Mutational analysis of a minibinder against a DUF1795 domain-containing protein

Target, a DUF1795 domain-containing protein: MEKSLDNNGYIDFPFPATTNEDGSVNPCGFDLTQQPERIDEIKAGNDSENMRRLLEEVNLQEGLFMTLACDRQQREDSVCGFIDIAFRPDVLHTHDEAEQLEARFEHYLGCQESQHEMPAGSLVNYARAVLDWGWSPLHLRQQRYEKVTVRFYCQQPEDAEWCFDHLRHFLVSWYPSWRCRQG

Starting binder: GKFEDNKDLAKKLARSLKKIAIDDEISIRIVGFLLKPLFKFMSEEDRKKLIDFLKKNSKEENLEKALKYAQ

Co-folded model of the target and the binder:
């Protein structure tokens, strides 16, 4: 997992939209755990069925995680974007648990490979190709927290839907169940 | 998160290529897909360094196939 080098300090959440030098816009943050009605304002959730399901299931029911921001862009030859994720404020966790989310996701995919009798490493190797995990500090409800960013770069829309579907299952079902068994 | 400009995209794709194994037809194709935008955004010197890294960490025939997909 890549630690952010573009963070000069903690960023306050919800953070505002920003504009890059090339005129492109970075989306603002949304706290859907407190303002669930704002989910329809999120373009990425309107453009993708599985992104919408991820936003709904991560934020609008009980769970360990929340999303902070996301983006999905269709380009000539690719679909790219990101999903910012954090542990919810009421979830006690260590810094190491946030830093290990990429490794836990790969553990989840390894279980999927075994369960479906796929070649070992096939799903993990694909996810490593199309996903990039980053970490940066933020202030979440005035507490020091971790922002985990999952960036995707996919060839076709269906490949991005695959990423969103697996991320949703991991965040909503697999990780909470796995974590419960550890303790 | 931030919108990826071409420099950030190139950094992401280079990191992805350093993590994956090029050992079957699916991985060969996806590496070719990732190399294509990288070659647009990287200097010729950086492209050579990336290719040298991939040669060291994969079978020559697999990398040659991936490079054909990158065209």
């Amino acid at each position: 997992m890549e630690k952010s080098l573009d963070n000069n300090g903690y960023i306050d959440f919800p953070f505002p939209a920003t504009t890059n030098e090339d005129g492109s816009v970075n989306p603002c943050g949304f706290d859907l755990t407190q303002q669930p009605e704002r989910i329809d304002e999120i373009k990425a959730g309107n453009d993708s069925e599985n992104m919408r399901r991820l936003l709904e299931e991560v934020n609008l029911q009980e769970g360990l995680f929340m999303t902070l921001a996301c983006d999905r862009q269709q380009r000539e030859d690719s679909v790219c974007g990101f999903i910012d994720i954090a542990f919810r404020p009421d979830v006690l966790h260590t810094h190491d648990e946030a830093e290990q989310l990429e490794a836990r996701f790969e553990h989840y995919l390894g279980c999927q490979e075994s369960q479906h009798e796929m070649p070992a490493g096939s799903l993990v190797n694909y996810a490593r190709a199309v996903l990039d995990w980053g970490w940066s500090p933020l202030h979440l409800r005035q507490q020091r927290y971790e922002k985990v960013t999952v960036r995707f770069y996919c060839q076709q829309p269906e490949d991005a839907e695959w990423c969103f579907d697996h991320l949703r299952h991991f965040l909503v079902s697999w990780y909470p169940s796995w974590r419960c068994r550890q303790g | 998160g931030k919108f990826e400009d071409n420099k950030d995209l190139a950094k992401k794709l280079a990191r992805s290529l350093k993590k994956i194994a090029i050992d079957d037809e699916i991985s060969i194709r996806i590496v070719g897909f990732l190399l294509k935008p990288l070659f647009k955004f990287m200097s010729e010197e950086d492209r050579k360094k990336l290719i040298d890294f991939l040669k060291k960490n994969s079978k020559e025939e697999n990398l040659e196939k991936a490079l054909k997909y990158a065209q």

All structures and binding outcomes here come from computed models of the complex rather than from measurement.

R15K+I30Y is predicted to make binding much weaker than in the starting design, the initial reference. Binder Arg15, in helix 1, originally touches target Glu2 and forms a salt bridge with Asp132, while binder Ile30, in helix 2, rests on target Ala129 and Val130. The variant has no reliable pose, so altered charge pairing cannot be distinguished from crowding by tyrosine.

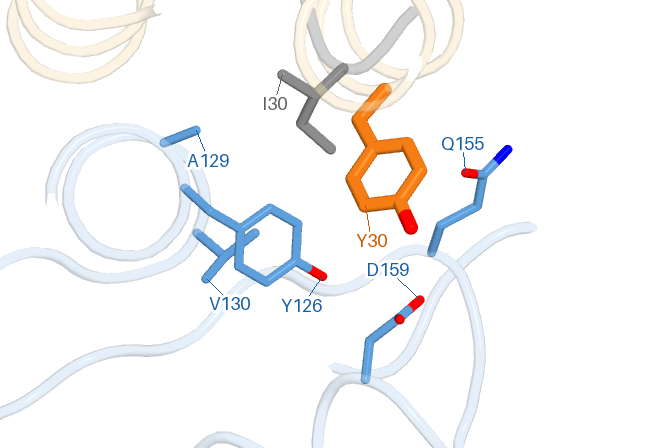
I30Y overlaid on the reference pose, with the old side chain gray, the new one orange and target residues, including Ala129 and Val130, blue. The close-ups each come from a single predicted structure, whose polar contacts are dashed; the text goes by what most predictions agree on, which may be fewer bonds.

The K12H+A21P form of the binder is predicted to grip the target far less tightly. In the reference, Lys12 of helix 1 lies against target Asp132, and the backbone of binder loop residue Ala21 hydrogen-bonds to target Asn125. Proline restricts the backbone and lacks an amide hydrogen, but no dependable model shows whether this is responsible.

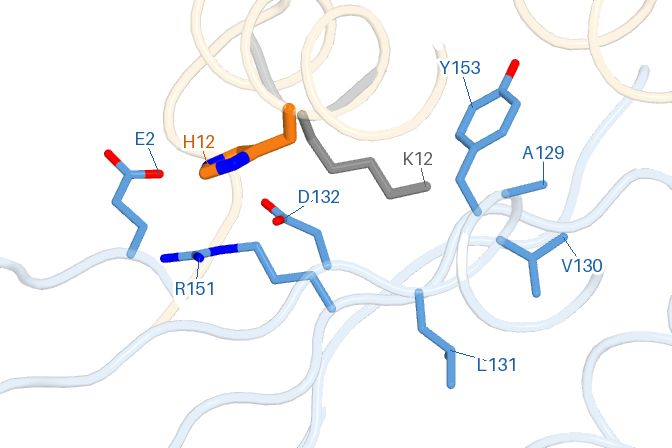
K12H near target Asp132, Arg151 and Tyr153.

Variant L34E is computed to be strongly affinity-lowering. Leu34, in binder helix 2, contacts target Ala129 and Tyr153. The variant's placement is uncertain, but burying a carboxylate between a methyl group and an aromatic ring is probably costly.

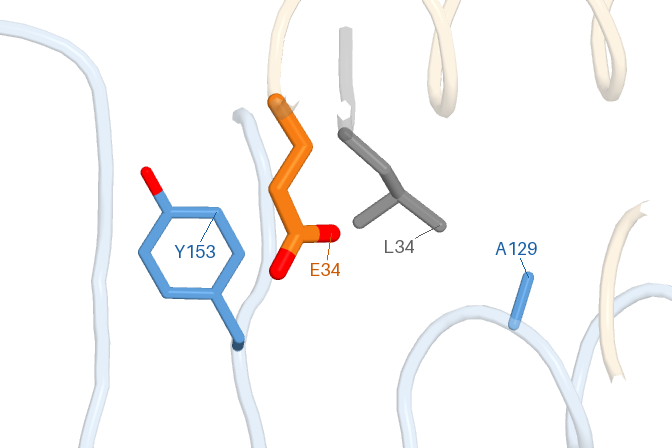
L34E on the reference pose, beside target Ala129 and Tyr153.

On this prediction, K12H+S16R would make binding weaker. Binder His12 keeps contact with target Asp132, adds a hydrogen bond to it and touches Arg151. Binder Ser16, in helix 1, originally hydrogen-bonds to the target backbone at Arg128 and Ala129; arginine instead reaches Leu131, Asp132 and the Arg151 backbone. Binder Ile20 also leaves target Asn125. The new contacts apparently fail to compensate for those lost.

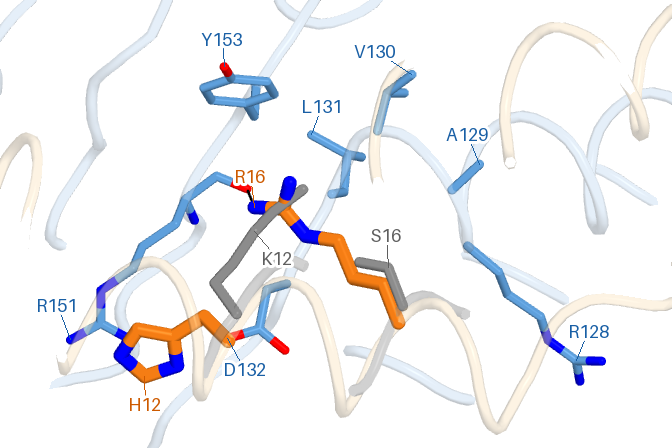
S16R and K12H with target Ala129, Leu131, Asp132 and Arg151.

The I20W form is expected to hold the target much less tightly. Ile20, in the binder loop after helix 1, fits against target Asn125, Arg128 and Ala129. An indole may be too large for this site, although the variant cannot be placed well enough to confirm that.

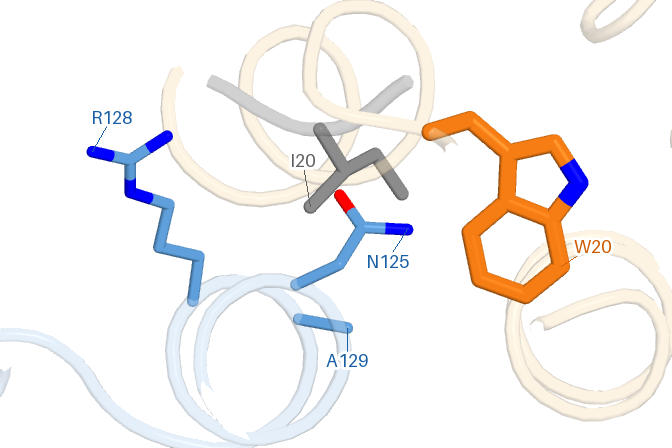
I20W on the reference pose, with target Asn125, Arg128 and Ala129.

Variant D5S+D8E is predicted to be affinity-enhancing and becomes the reference. Neither binder position, 5 in the N-terminal loop or 8 in helix 1, contacts the target consistently before or after, so the contacts do not explain the gain. Glutamate's greater helix propensity is one possible contribution.

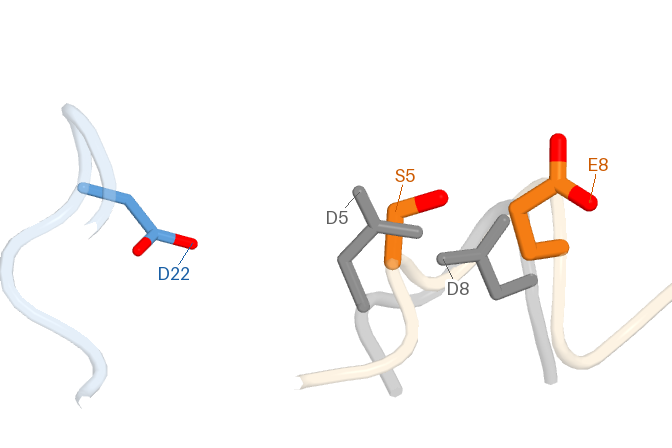
D8E and D5S with target Asp22.

According to the model, I20V would make binding stronger, and it is carried forward. Valine keeps the binder loop against target Arg128 and Ala129 while giving up Asn125. With no contact gained there, the benefit may reflect an easier fit for the smaller branched side chain.

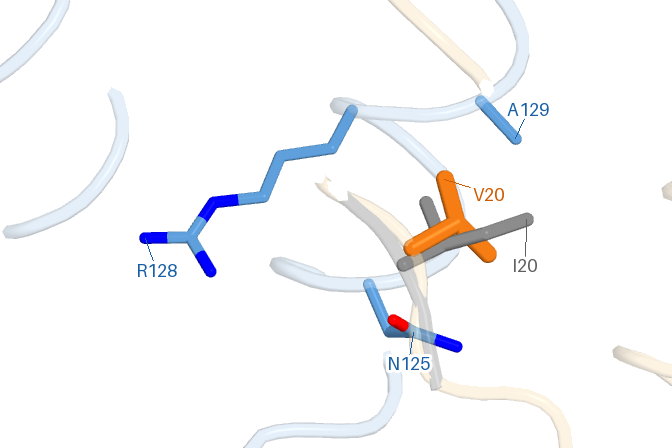
I20V beside target Asn125, Arg128 and Ala129.

The G1V+S16W form is computed to grip far less tightly. In the reference, the backbone of the binder's N-terminal Gly1 hydrogen-bonds to target Asp84, and binder Ser16 sits against target Ala129. Both mutations add bulk where small residues approach the target, but without a trustworthy pose neither can be singled out.

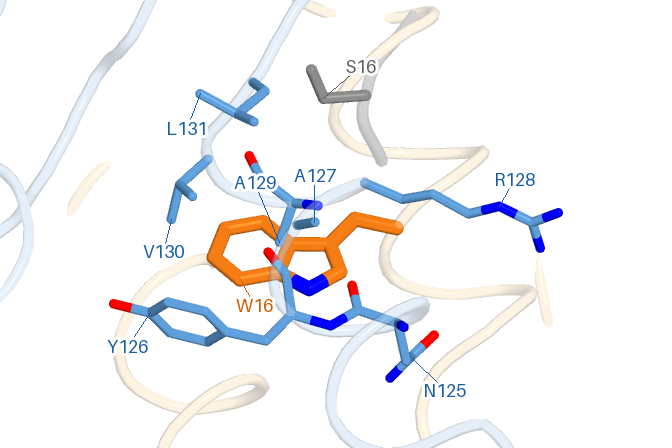
S16W on the reference pose, with target residues Asn125 to Leu131.

Variant S16Y+I26W is modelled as sharply affinity-lowering and yields no well-defined complex. Tyrosine replaces the serine next to target Ala129, and tryptophan replaces Ile26 of binder helix 2, which only grazes target Tyr126. Limited room at binder position 16 would fit the arginine, tryptophan and tyrosine results, though each includes a second mutation.

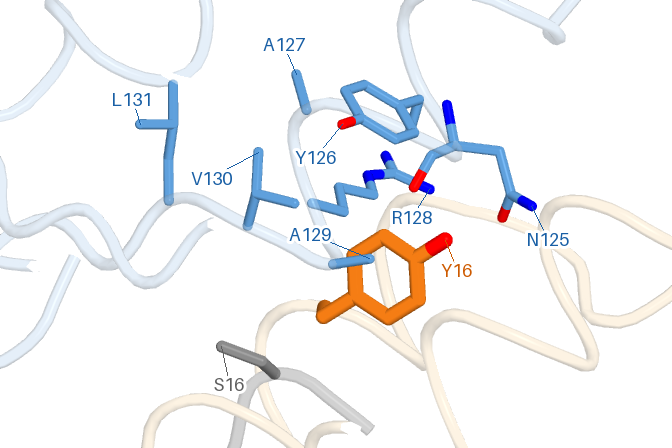
S16Y on the reference pose, near target Tyr126, Arg128 and Ala129.

E4I+A21L would, by this prediction, make binding much weaker. Glu4, in the binder's N-terminal loop, forms a salt bridge with target Arg151; isoleucine still touches that residue but cannot pair with its charge. Binder Leu21 preserves the backbone hydrogen bond to target Asn125. The lost ion pair is the visible difference, although leucine may carry its own cost.

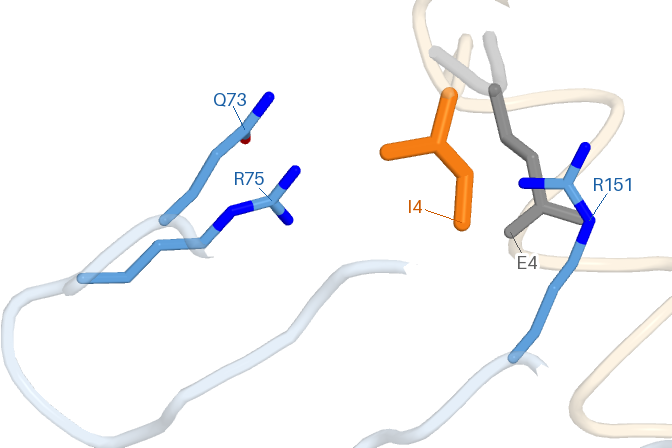
E4I with target Gln73, Arg75 and Arg151.

The S16R+A21P form is predicted to hold the target far more loosely. Binder Arg16 extends beyond target Ala129 to Leu131 and Asp132, and binder Pro21 touches target Asn125 without the former hydrogen bond. In helix 1, Lys12 trades packing against target Asp132 for a salt bridge, while Arg15 and Lys19 lose their packing against target Glu2 and Arg128, respectively. This suggests a disturbance spreading along the helix.

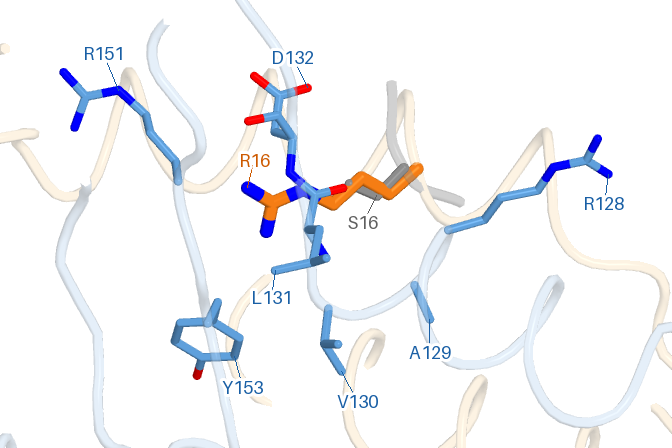
S16R with target Ala129, Leu131 and Asp132.

Variant E4Y+K19N is expected to lower affinity greatly. It removes the charges behind the salt bridges from binder Glu4 to target Arg151 and from Lys19, in binder helix 1, to target Glu102. Asparagine is also shorter than the lysine that lies along target Arg128. These are plausible causes, but the variant's own contacts are unresolved.

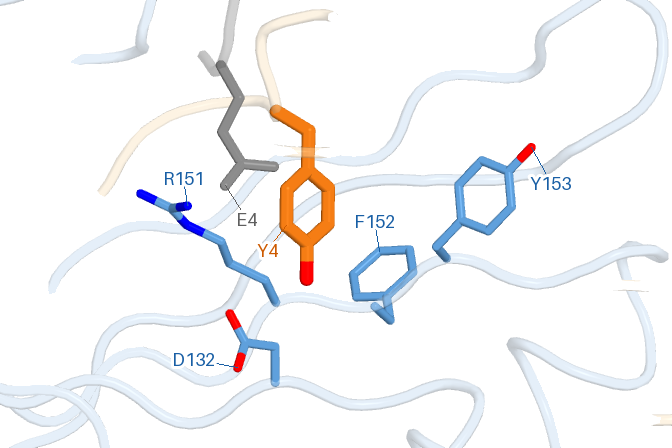
E4Y near target Asp132, Arg151 and Tyr153.

On this prediction, K12V+F41I would make binding stronger, and both mutations enter the reference. Binder Val12 touches target Asp132 and Arg151 as lysine did, while position 41 of helix 2 has no persistent target contact in either form. The binder's N-terminal loop rearranges: Lys2 meets target Phe82, Phe3 exchanges a backbone hydrogen bond to target Asn26 for packing against target Cys80 and Arg151, and Glu4 ceases to rest on that arginine. Removing a positive charge beside Arg151 may help, but neither mutation is tested alone.

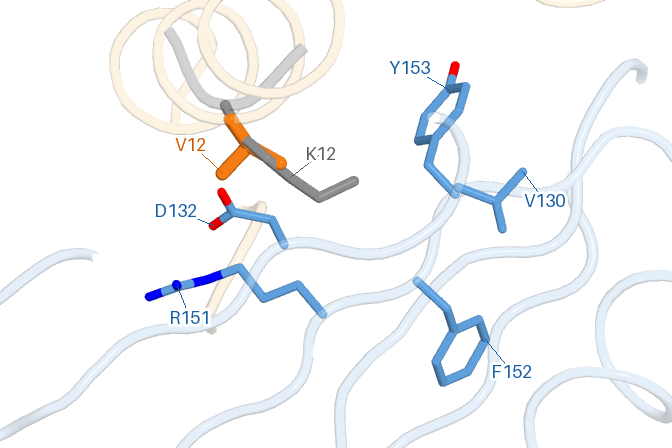
K12V with target Asp132, Arg151 and Tyr153.

The R15N+P37L form is modelled as gripping much less tightly, with no credible bound pose. Binder Arg15, although near the like charge of target Arg151, pairs with target Glu2 and Asp132, and Pro37 of binder helix 2 lies against target Tyr153. Neutral asparagine cannot maintain those salt bridges, and leucine may fit the ring differently.

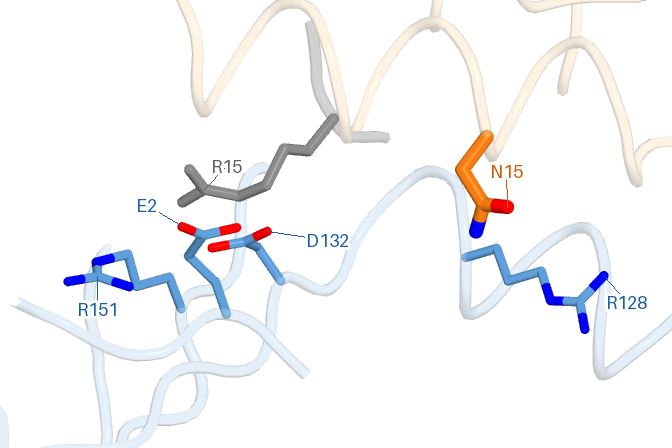
R15N on the reference pose, with target Glu2, Asp132 and Arg151.

Variant I30T is predicted to be affinity-lowering. Binder Ile30 nestles among target Tyr126, Ala129, Val130 and Gln155, whereas threonine only brushes the first three. Binder Ser16 also loses its hydrogen bond to the target Arg128 backbone. The smaller, more polar side chain probably underfills this largely nonpolar patch.

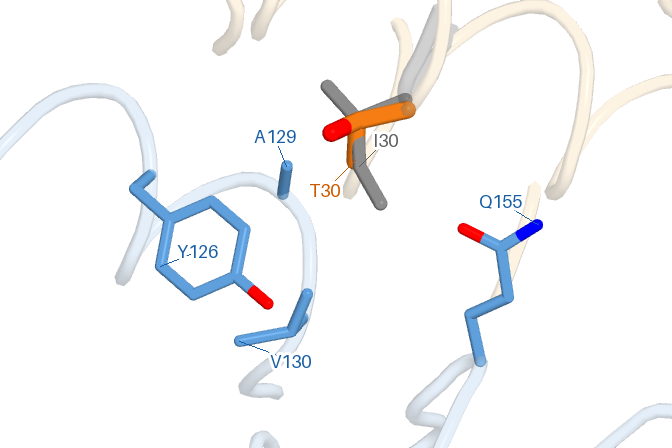
I30T with target Tyr126, Ala129, Val130 and Gln155.

V20T+L34M would, as computed, make binding much weaker. Binder Val20 and Leu34 both contact target Ala129, and the valine also touches target Arg128. Threonine introduces a hydroxyl, and methionine replaces a branched chain with a flexible one. Either could impair packing around the alanine, but the modelled complex is too uncertain to tell.

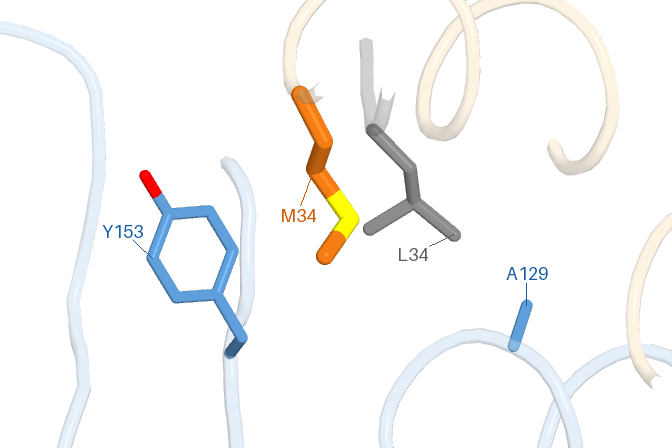
L34M on the reference pose, beside target Ala129 and Tyr153.

The E4Y+F33H form is predicted to grip far less tightly, and its pose shifts. Binder residue 4 leaves target Asn20 for Asp71, Gln73, Cys80 and Gly81, hydrogen-bonding to Asp71. In binder helix 2, Phe33 spans target Ser78, Tyr153, Cys154 and Gln155, but histidine retains only Gln155, and binder Ile30 separates from target Ala129. New contacts, including a hydrogen bond from binder Asn6 to target Arg75, seem not to offset the diminished helix 2 packing.

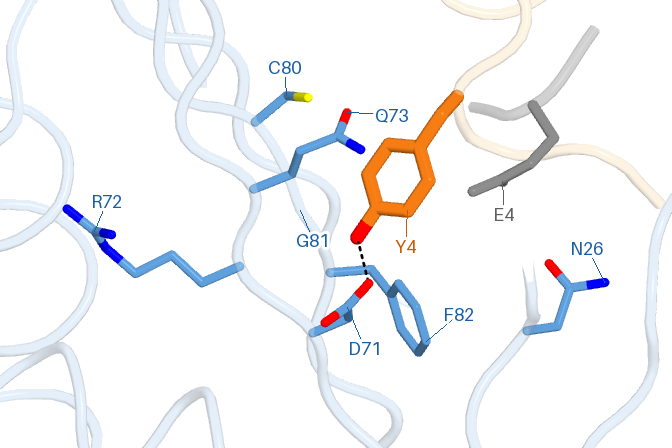
E4Y with target Asp71, Gln73, Cys80 and Gly81.

Variant K19Q is computed to be strongly affinity-lowering. Glutamine still lies along target Arg128 but cannot form the salt bridge with Glu102. Binder Ser16 loses its hydrogen bond to target Arg128 and binder Ile30 leaves target Gln155, although binder Leu34 gains target Tyr153. As a single mutation, this points to the importance of the positive charge at position 19.

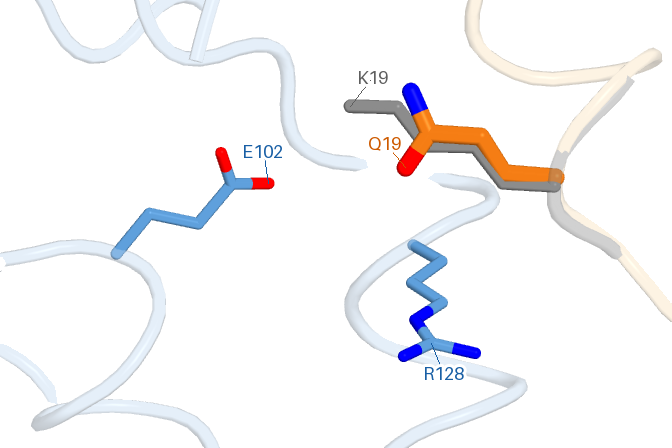
K19Q with target Glu102 and Arg128.

The best design carries D5S+D8E+K12V+I20V+F41I. It has a confidently modelled interface and is predicted to bind much more strongly than the starting design.

Final binder: GKFESNKELAKVLARSLKKVAIDDEISIRIVGFLLKPLFKIMSEEDRKKLIDFLKKNSKEENLEKALKYAQ

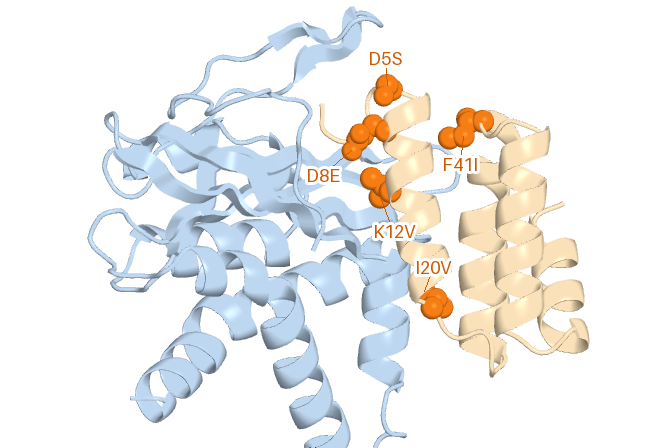
The final complex, with the target pale blue, the binder pale orange and side chains that differ from the start as orange spheres.

The predictions favor nonpolar coverage of target Ala129 and Tyr153. Binder helix 2 supplies branched hydrophobic residues at 30 and 34, phenylalanine at 33 and proline at 37, while Leu9 and Leu13 of helix 1, which were never varied, also meet the tyrosine. At binder position 20, valine is preferred to isoleucine, and isoleucine to tryptophan. The binder's small Ser16 and the backbone of Ala21 provide hydrogen bonds to target Arg128 and Asn125, respectively.

Around this core, the models favor complementary charges: binder Lys19 for target Glu102 and, less directly supported, binder Arg15 for target Glu2 and Asp132. In the final complex, target Arg151 pairs with binder Glu8 and is flanked by the binder's nonpolar Phe3 and Val12. Single mutations argue against neutralizing position 19, adding bulk at 20, placing a small polar residue at 30 or putting an acid at 34. Large residues at 16, proline at 21 and histidine at 33 also appear disfavored, though only on the evidence of paired mutations.